Side-chain substitutions in a minibinder against a tick superoxide dismutase

The starting design was a helical minibinder of 69 residues, directed at a Cu-Zn superoxide dismutase from hard ticks (Ixodidae).

Target sequence: MKNLLMFHLAAAILSALSAQQDIRKAVCVFQGSNISGSVTFRQDPGENMTVEGNITGLPKGPHGFHVHQYGDLRNGCASTGGHYNPLNKSHGAPDAAERHVGDLGNINASESGPLSFCLSDQLLNLTGENSIIGRAIVVHAEEDDLGLGNHSQSLTTGNAGARLACCVIGIAAS

Starting binder sequence: QDYNFEQLEQSLELSEAEKQEVREQRERYRELRKQNEGKSKHAANDAILAFLAKMENKELAKLLEAAFF

Predicted starting complex, target first:
């Protein structure tokens, strides 16, 4: 009886852990009238995250591009909180040792057509303690100074300005 | 762009009094930007941050800060 109960409890724990590890794709859809499109996230086990986006309506130039803490849109993009920072770091460039987990730098819109981009990131995960599932993507009005600006907010927001568009990161269908 | 303020003005969570405060802060931000035209891009932002720090409704101040930055 005791050994059988312990086996069923262990099996239930392993099954729950295996289900969490099945998440390989996520998506974030911008459904605004002015800014629309999507960002997809793909991660195979042991690999960096591949982040691909197609976004229509961004003004020409660089735009701060971040994962924010809350996938909570009750107050529009303002309720998404700050940059996703589970490791309690300062704001930085994606390749910096000192960065928020959500610090993905800039995406650059040209004068013509939708913005299409593909980037790779070493800190983002779709599973585990610091998973980005249920968090938000925010695209900002201005350039992220990558923590290198001449202002105190360089180490928090990157001086990227207003939030132009946001979406909740959800599990994607295969 | 003004969509952050429009989102707050259409909020499902804010009271009508809070939405009115959002409208007033949107106008103050526009005035501060105009007054600081030609100065550092930080000048208007610092002015509005100083005002938000004095607000009694701290939760609304946080939302307004996020709408600006």
């Amino acid at each position: 009886m005791k050994n059988l109960l312990m086996f069923h409890l262990a099996a239930a724990i392993l099954s729950a852990l295996s289900a969490q590890q099945d998440i390989r794709k996520a998506v974030c859809v911008f459904q605004g009238s002015n800014i629309s499109g999507s960002v997809t996230f793909r991660q195979d086990p042991g690999e960096n995250m591949t982040v691909e986006g197609n976004i229509t309506g961004l003004p020409k130039g660089p735009h701060g591009f971040h994962v924010h803490q809350y996938g909570d849109l009750r107050n529009g993009c303002a309720s998404t909180g700050g940059h996703y920072n589970p490791l309690n770091k300062s704001h930085g460039a994606p390749d910096a040792a000192e960065r928020h987990v959500g610090d993905l730098g800039n995406i650059n819109a040209s004068e013509s057509g939708p913005l299409s981009f593909c980037l790779s990131d070493q800190l983002l995960n779709l599973t585990g303690e610091n998973s980005i599932i249920g968090r938000a993507i925010v695209v900002h009005a201005e350039e992220d100074d990558l923590g290198l600006g001449n202002h105190s907010q360089s180490l928090t927001t990157g001086n990227a300005g207003a939030r132009l568009a946001c979406c909740v990161i959800g599990i994607a269908a295969s | 762009q003004d969509y952050n303020f429009e989102q707050l003005e259409q909020s499902l969570e804010l009271s009508e009094a809070e939405k009115q405060e959002v409208r007033e802060q949107r106008e103050r931000y526009r005035e501060l930007r105009k007054q600081n035209e030609g100065k550092s891009k930080h000048a208007a932002n610092d002015a509005i941050l100083a005002f938000l720090a004095k607000m009694e409704n701290k939760e609304l101040a946080k939302l307004l800060e996020a709408a600006f930055f």

All structures and effects on binding described here were computed, and none was measured in a laboratory.

The binder sat mainly against target loops. Its Gln7 and Leu8 in helix 1, with Ser11 and Glu13 in the following loop, met the target stretch from Arg74 to Cys77, while its Asn4 touched target Arg163. From helix 3, His42 and Asp46 reached target His151, and His42 also touched target Asn159. In helix 4, Leu63 and Ala66 rested on target Ala78, and the backbones of Ala66 and Phe68 hydrogen-bonded to target Arg163 and Ala162, respectively. Each trial made one substitution in the baseline, meaning the best design up to that point.

Trial 1. A44R replaced an alanine in helix 3 that had no lasting contact with the target. Binding was predicted to increase, and the variant became the baseline. Arg44 formed a salt bridge with target Glu142, which suggests that a long, positive side chain reached a charge that alanine could not. Shifts elsewhere may also have mattered: binder Lys41 engaged target Asn159 and binder Ser11 bonded to the backbone of target Arg74, while binder His42, Asp46 and Leu63 released target Asn159, His151 and Ala78, respectively.

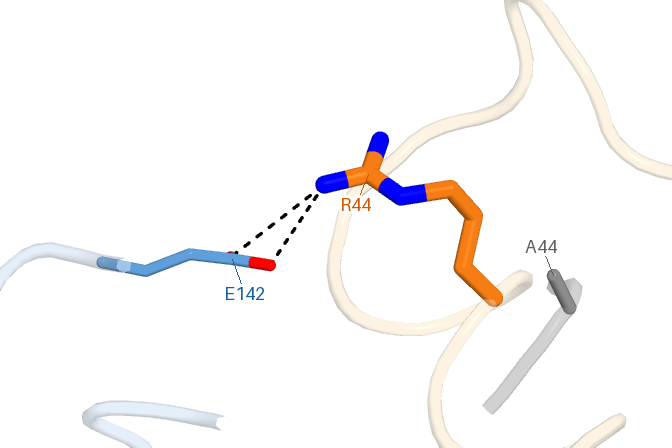
A44R is shown beside target Glu142, with the old side chain in gray, the new one in orange and the target in blue. These views use one predicted model apiece and draw its polar contacts as dashes; the text counts only contacts that most of the models share.

Trial 2. S11E changed the loop serine that hydrogen-bonded to target Asn75 and the backbone of target Arg74. The predicted result was a large loss of affinity, so serine stayed. The variant could not be placed on the target with confidence. Glutamate is longer and lacks serine's hydroxyl donor, so it probably could not reproduce these close bonds.

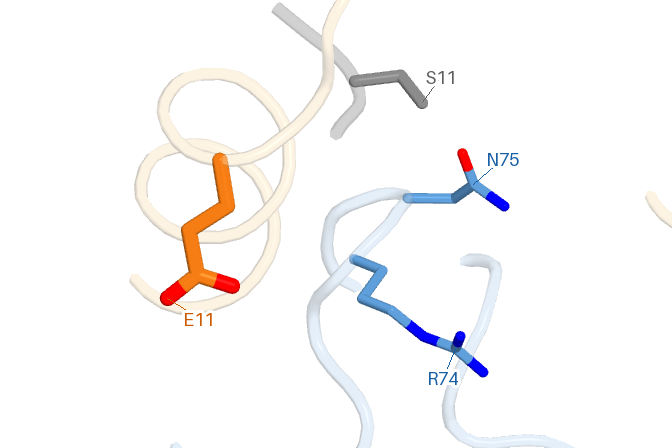
S11E is shown with target Arg74 and Asn75.

Trial 3. R28K exchanged one positive residue for another in helix 2, where the arginine made no regular target contact. The computed verdict was stabilizing for binding, and Lys28 was carried forward. The lysine also stayed clear of the target. Elsewhere, binder Gln7 gained a hydrogen bond to the backbone of target Leu164, and binder Leu63 returned to target Ala78, but the contacts do not show how the substitution brought this about.

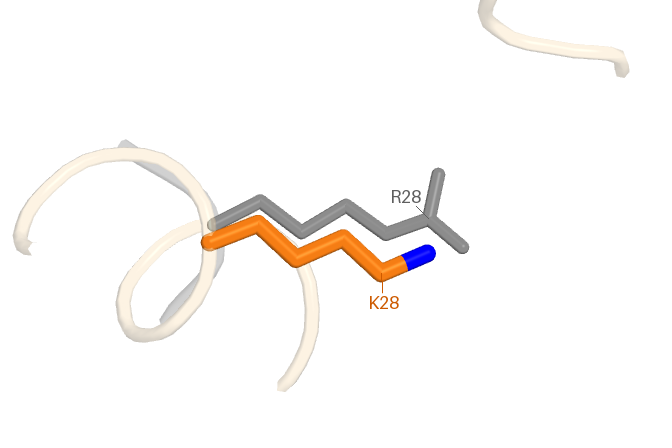
R28K is shown with no target residue near enough to draw.

Trial 4. L14T altered a loop leucine that only grazed target Asn75. The binder was then expected to bind far less readily, and the baseline stood. No reliable bound arrangement emerged. So faint a contact hardly explains the loss; the leucine may instead have supported the binder's own loop.

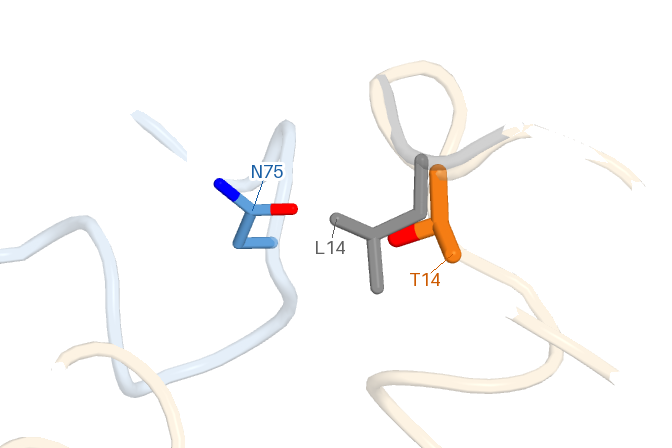
L14T is shown with target Asn75.

Trial 5. Y3F removed the hydroxyl from a helix 1 tyrosine that lay against target Asn34, Ile35 and Leu164. Predicted binding fell steeply, and tyrosine was retained. The variant's position on the target was uncertain. Because phenylalanine preserves the ring, the hydroxyl appears to matter, although it had shown no hydrogen bond to the target.

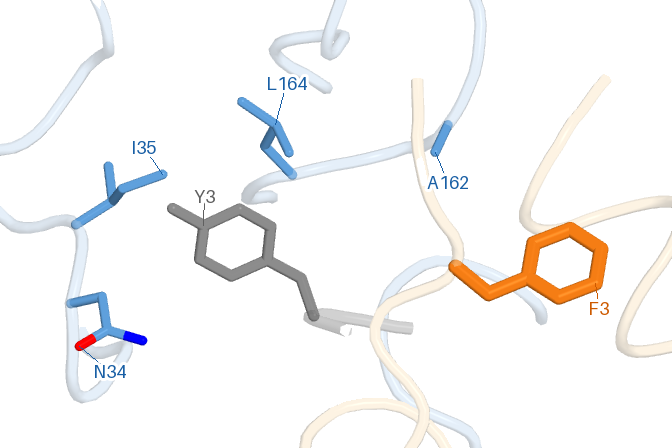
Y3F is shown with target Asn34, Ile35, Ala162 and Leu164.

Trial 6. E13N replaced the loop glutamate that packed against target Arg74, formed a salt bridge with it and hydrogen-bonded to target Asn75. The prediction pointed to much lower affinity, so the substitution was dropped. No well-defined complex was obtained. A shorter, neutral asparagine cannot form the salt bridge, which is the likeliest cause.

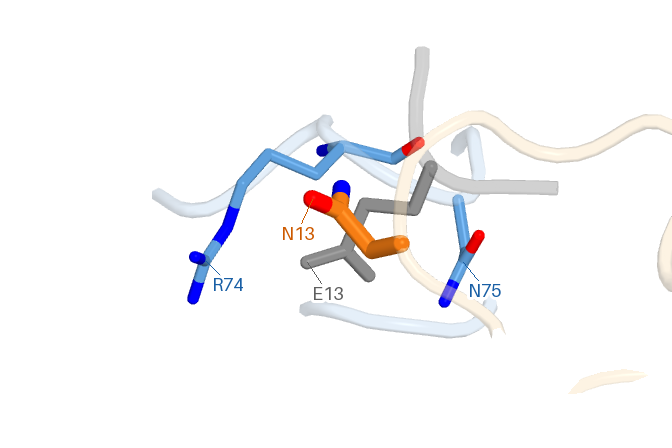
E13N is shown with target Arg74 and Asn75.

Trial 7. N4K changed a helix 1 asparagine that, in this baseline, only brushed target Ala162 and Arg163. It was modelled as strongly destabilizing for binding and was not kept. The binder found no convincing placement. A long, positive side chain may have been crowded here, or repelled by target Arg163.

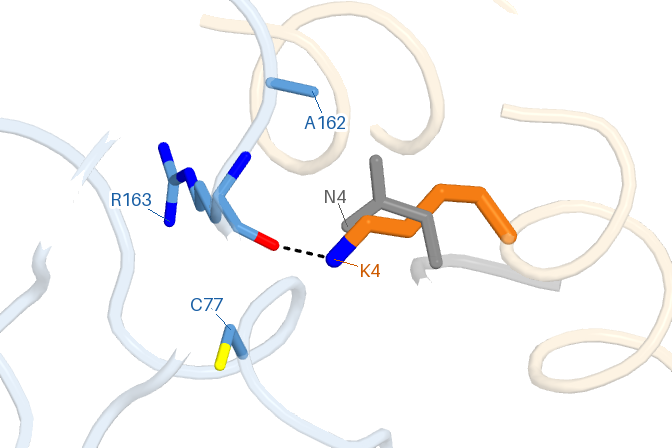
N4K is shown with target Cys77, Ala162 and Arg163.

Trial 8. K41Y replaced a helix 3 lysine that lay against target Glu142 and Asn159, with a salt bridge to the former and a hydrogen bond to the backbone of the latter. The variant was predicted to bind less readily, and lysine remained. Tyrosine kept the packing and the hydrogen bond, and added a bond to the backbone of target Gly161, but it lost the salt bridge. The charge pair was apparently worth more than the added bond.

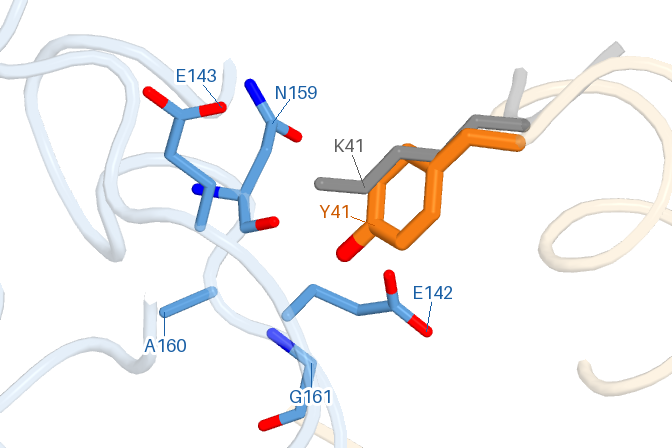
K41Y is shown with target Glu142, Glu143, Asn159, Ala160 and Gly161.

Trial 9. L63Q put an amide side chain in place of the helix 4 leucine that rested on target Asn75 and Ala78. Binding was expected to decrease sharply, leaving the baseline unchanged. The complex could not be modelled reliably. Polar glutamine is costly to remove from water, and it probably filled this packing site less well than leucine.

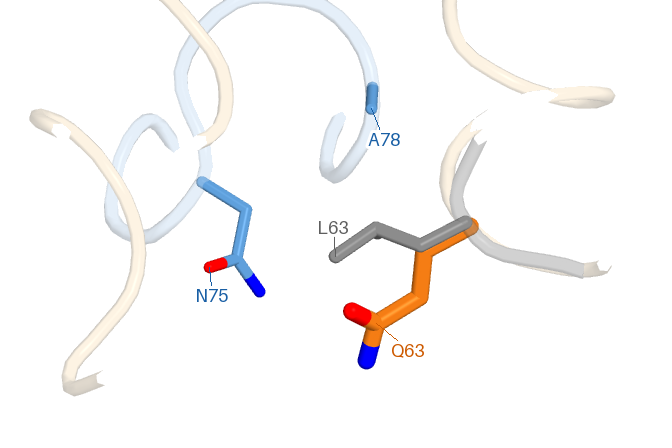
L63Q is shown with target Asn75 and Ala78.

Trial 10. L8A shortened the helix 1 leucine that packed against target Asn75. The computed effect was a large loss in affinity, and leucine was kept. No dependable binding position was found. Alanine's methyl group was presumably too small to cover the same surface.

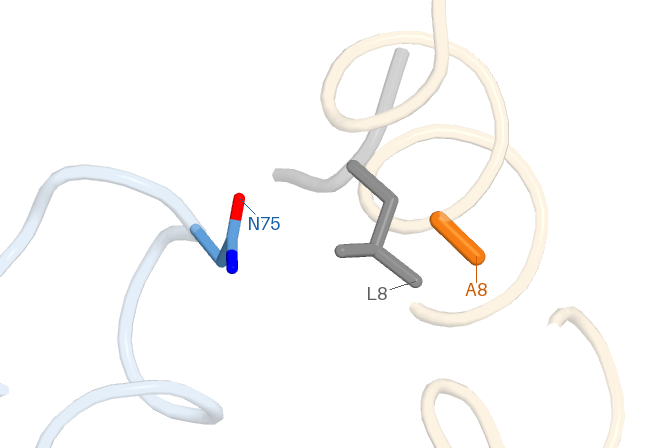
L8A is shown with target Asn75.

Trial 11. N4P placed proline at the helix 1 asparagine that lightly touched target Ala162 and Arg163. It was predicted to stabilize binding and joined Arg44 and Lys28 in the baseline. Pro4 packed against target Ala162, although binder Tyr3 left target Asn34 and Ile35, and binder Leu63 left target Ala78. A compact, uncharged ring seems to fit where lysine did not, and proline is often tolerated near the start of a helix.

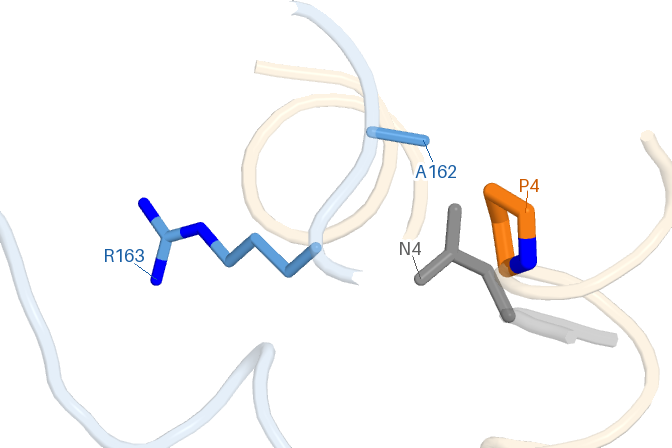
N4P is shown with target Ala162 and Arg163.

Trial 12. L52V trimmed a helix 3 leucine with no persistent target contact. The binder was expected to bind about as before, so the baseline was retained. Valine likewise made no lasting contact, consistent with a position outside the interface.

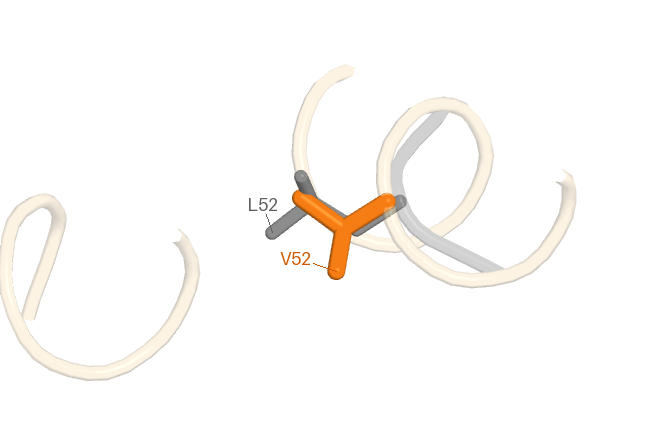
L52V is shown with no target residue close enough to include.

Trial 13. L49T changed a helix 3 leucine in marginal contact with target Gln153. Predicted binding stayed roughly level, and the substitution was not adopted. Threonine did not maintain the contact, which had probably contributed little.

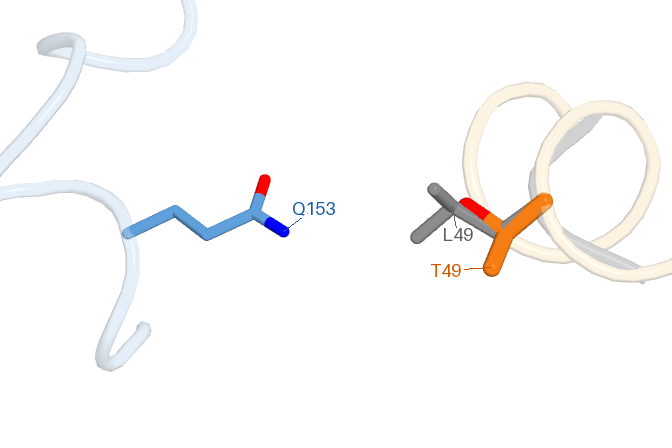
L49T is shown with target Gln153.

Trial 14. K41S replaced the helix 3 lysine that packed and paired charges with target Glu142 and now hydrogen-bonded to the backbones of target Glu143 and Asn159. The prediction was a loss in affinity, and lysine again stayed. Serine had no stable contact with the target. As with tyrosine, the missing salt bridge was the likely cause, here together with a shorter reach.

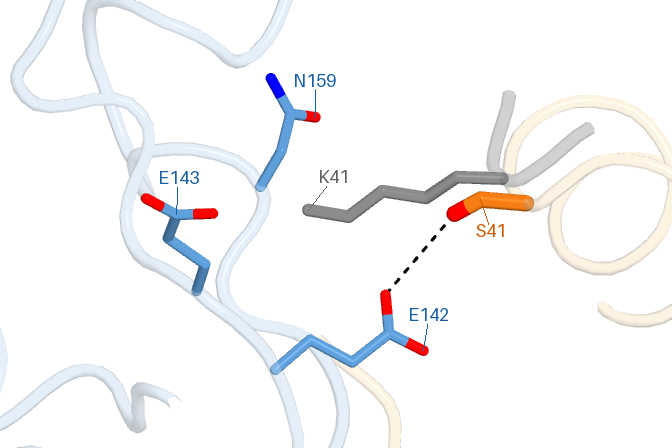
K41S is shown with target Glu142, Glu143 and Asn159.

Trial 15. A67G removed the methyl group from a helix 4 alanine whose backbone hydrogen-bonded to that of target Arg163. It was computed to be severely destabilizing for binding and was discarded. The variant had no clear bound orientation. Glycine can make the same bond, so its flexibility may have loosened the helix end that presented it.

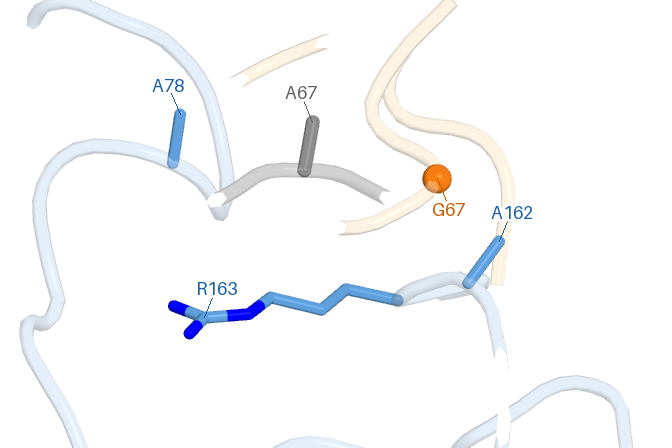
A67G is shown with target Ala78, Ala162 and Arg163.

The best design was that of trial 11, combining N4P, R28K and A44R. It was predicted to bind far better than the starting design, and its interface was modelled with confidence.

Final binder sequence: QDYPFEQLEQSLELSEAEKQEVREQREKYRELRKQNEGKSKHARNDAILAFLAKMENKELAKLLEAAFF

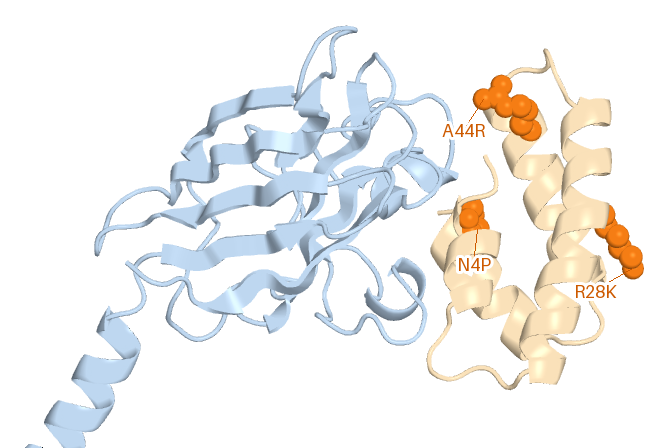
The final complex is shown with the target in pale blue, the binder in pale orange and the side chains changed by N4P, R28K and A44R as orange spheres.

The predictions favor a binder that engages three patches of this target. At target Arg74 and Asn75, they favor a small hydrogen-bond donor at binder position 11, an acidic residue at 13, and large nonpolar side chains at 8 and 63. At target Glu142, they favor long, positive side chains at binder positions 41 and 44. Along target Ala162 to Leu164, they favor tyrosine at binder position 3, compact proline at 4, and backbone hydrogen bonds from 66 to 68. Binder Leu14 and Lys28 are also preferred, for reasons the contacts leave open, whereas positions 49 and 52 tolerated the substitutions tried. In the binder, the predictions argue against removing the charge at 13 or 41, introducing lysine at 4 or glutamate at 11, making the leucines at 8, 14 and 63 smaller or more polar, and placing phenylalanine at 3 or glycine at 67.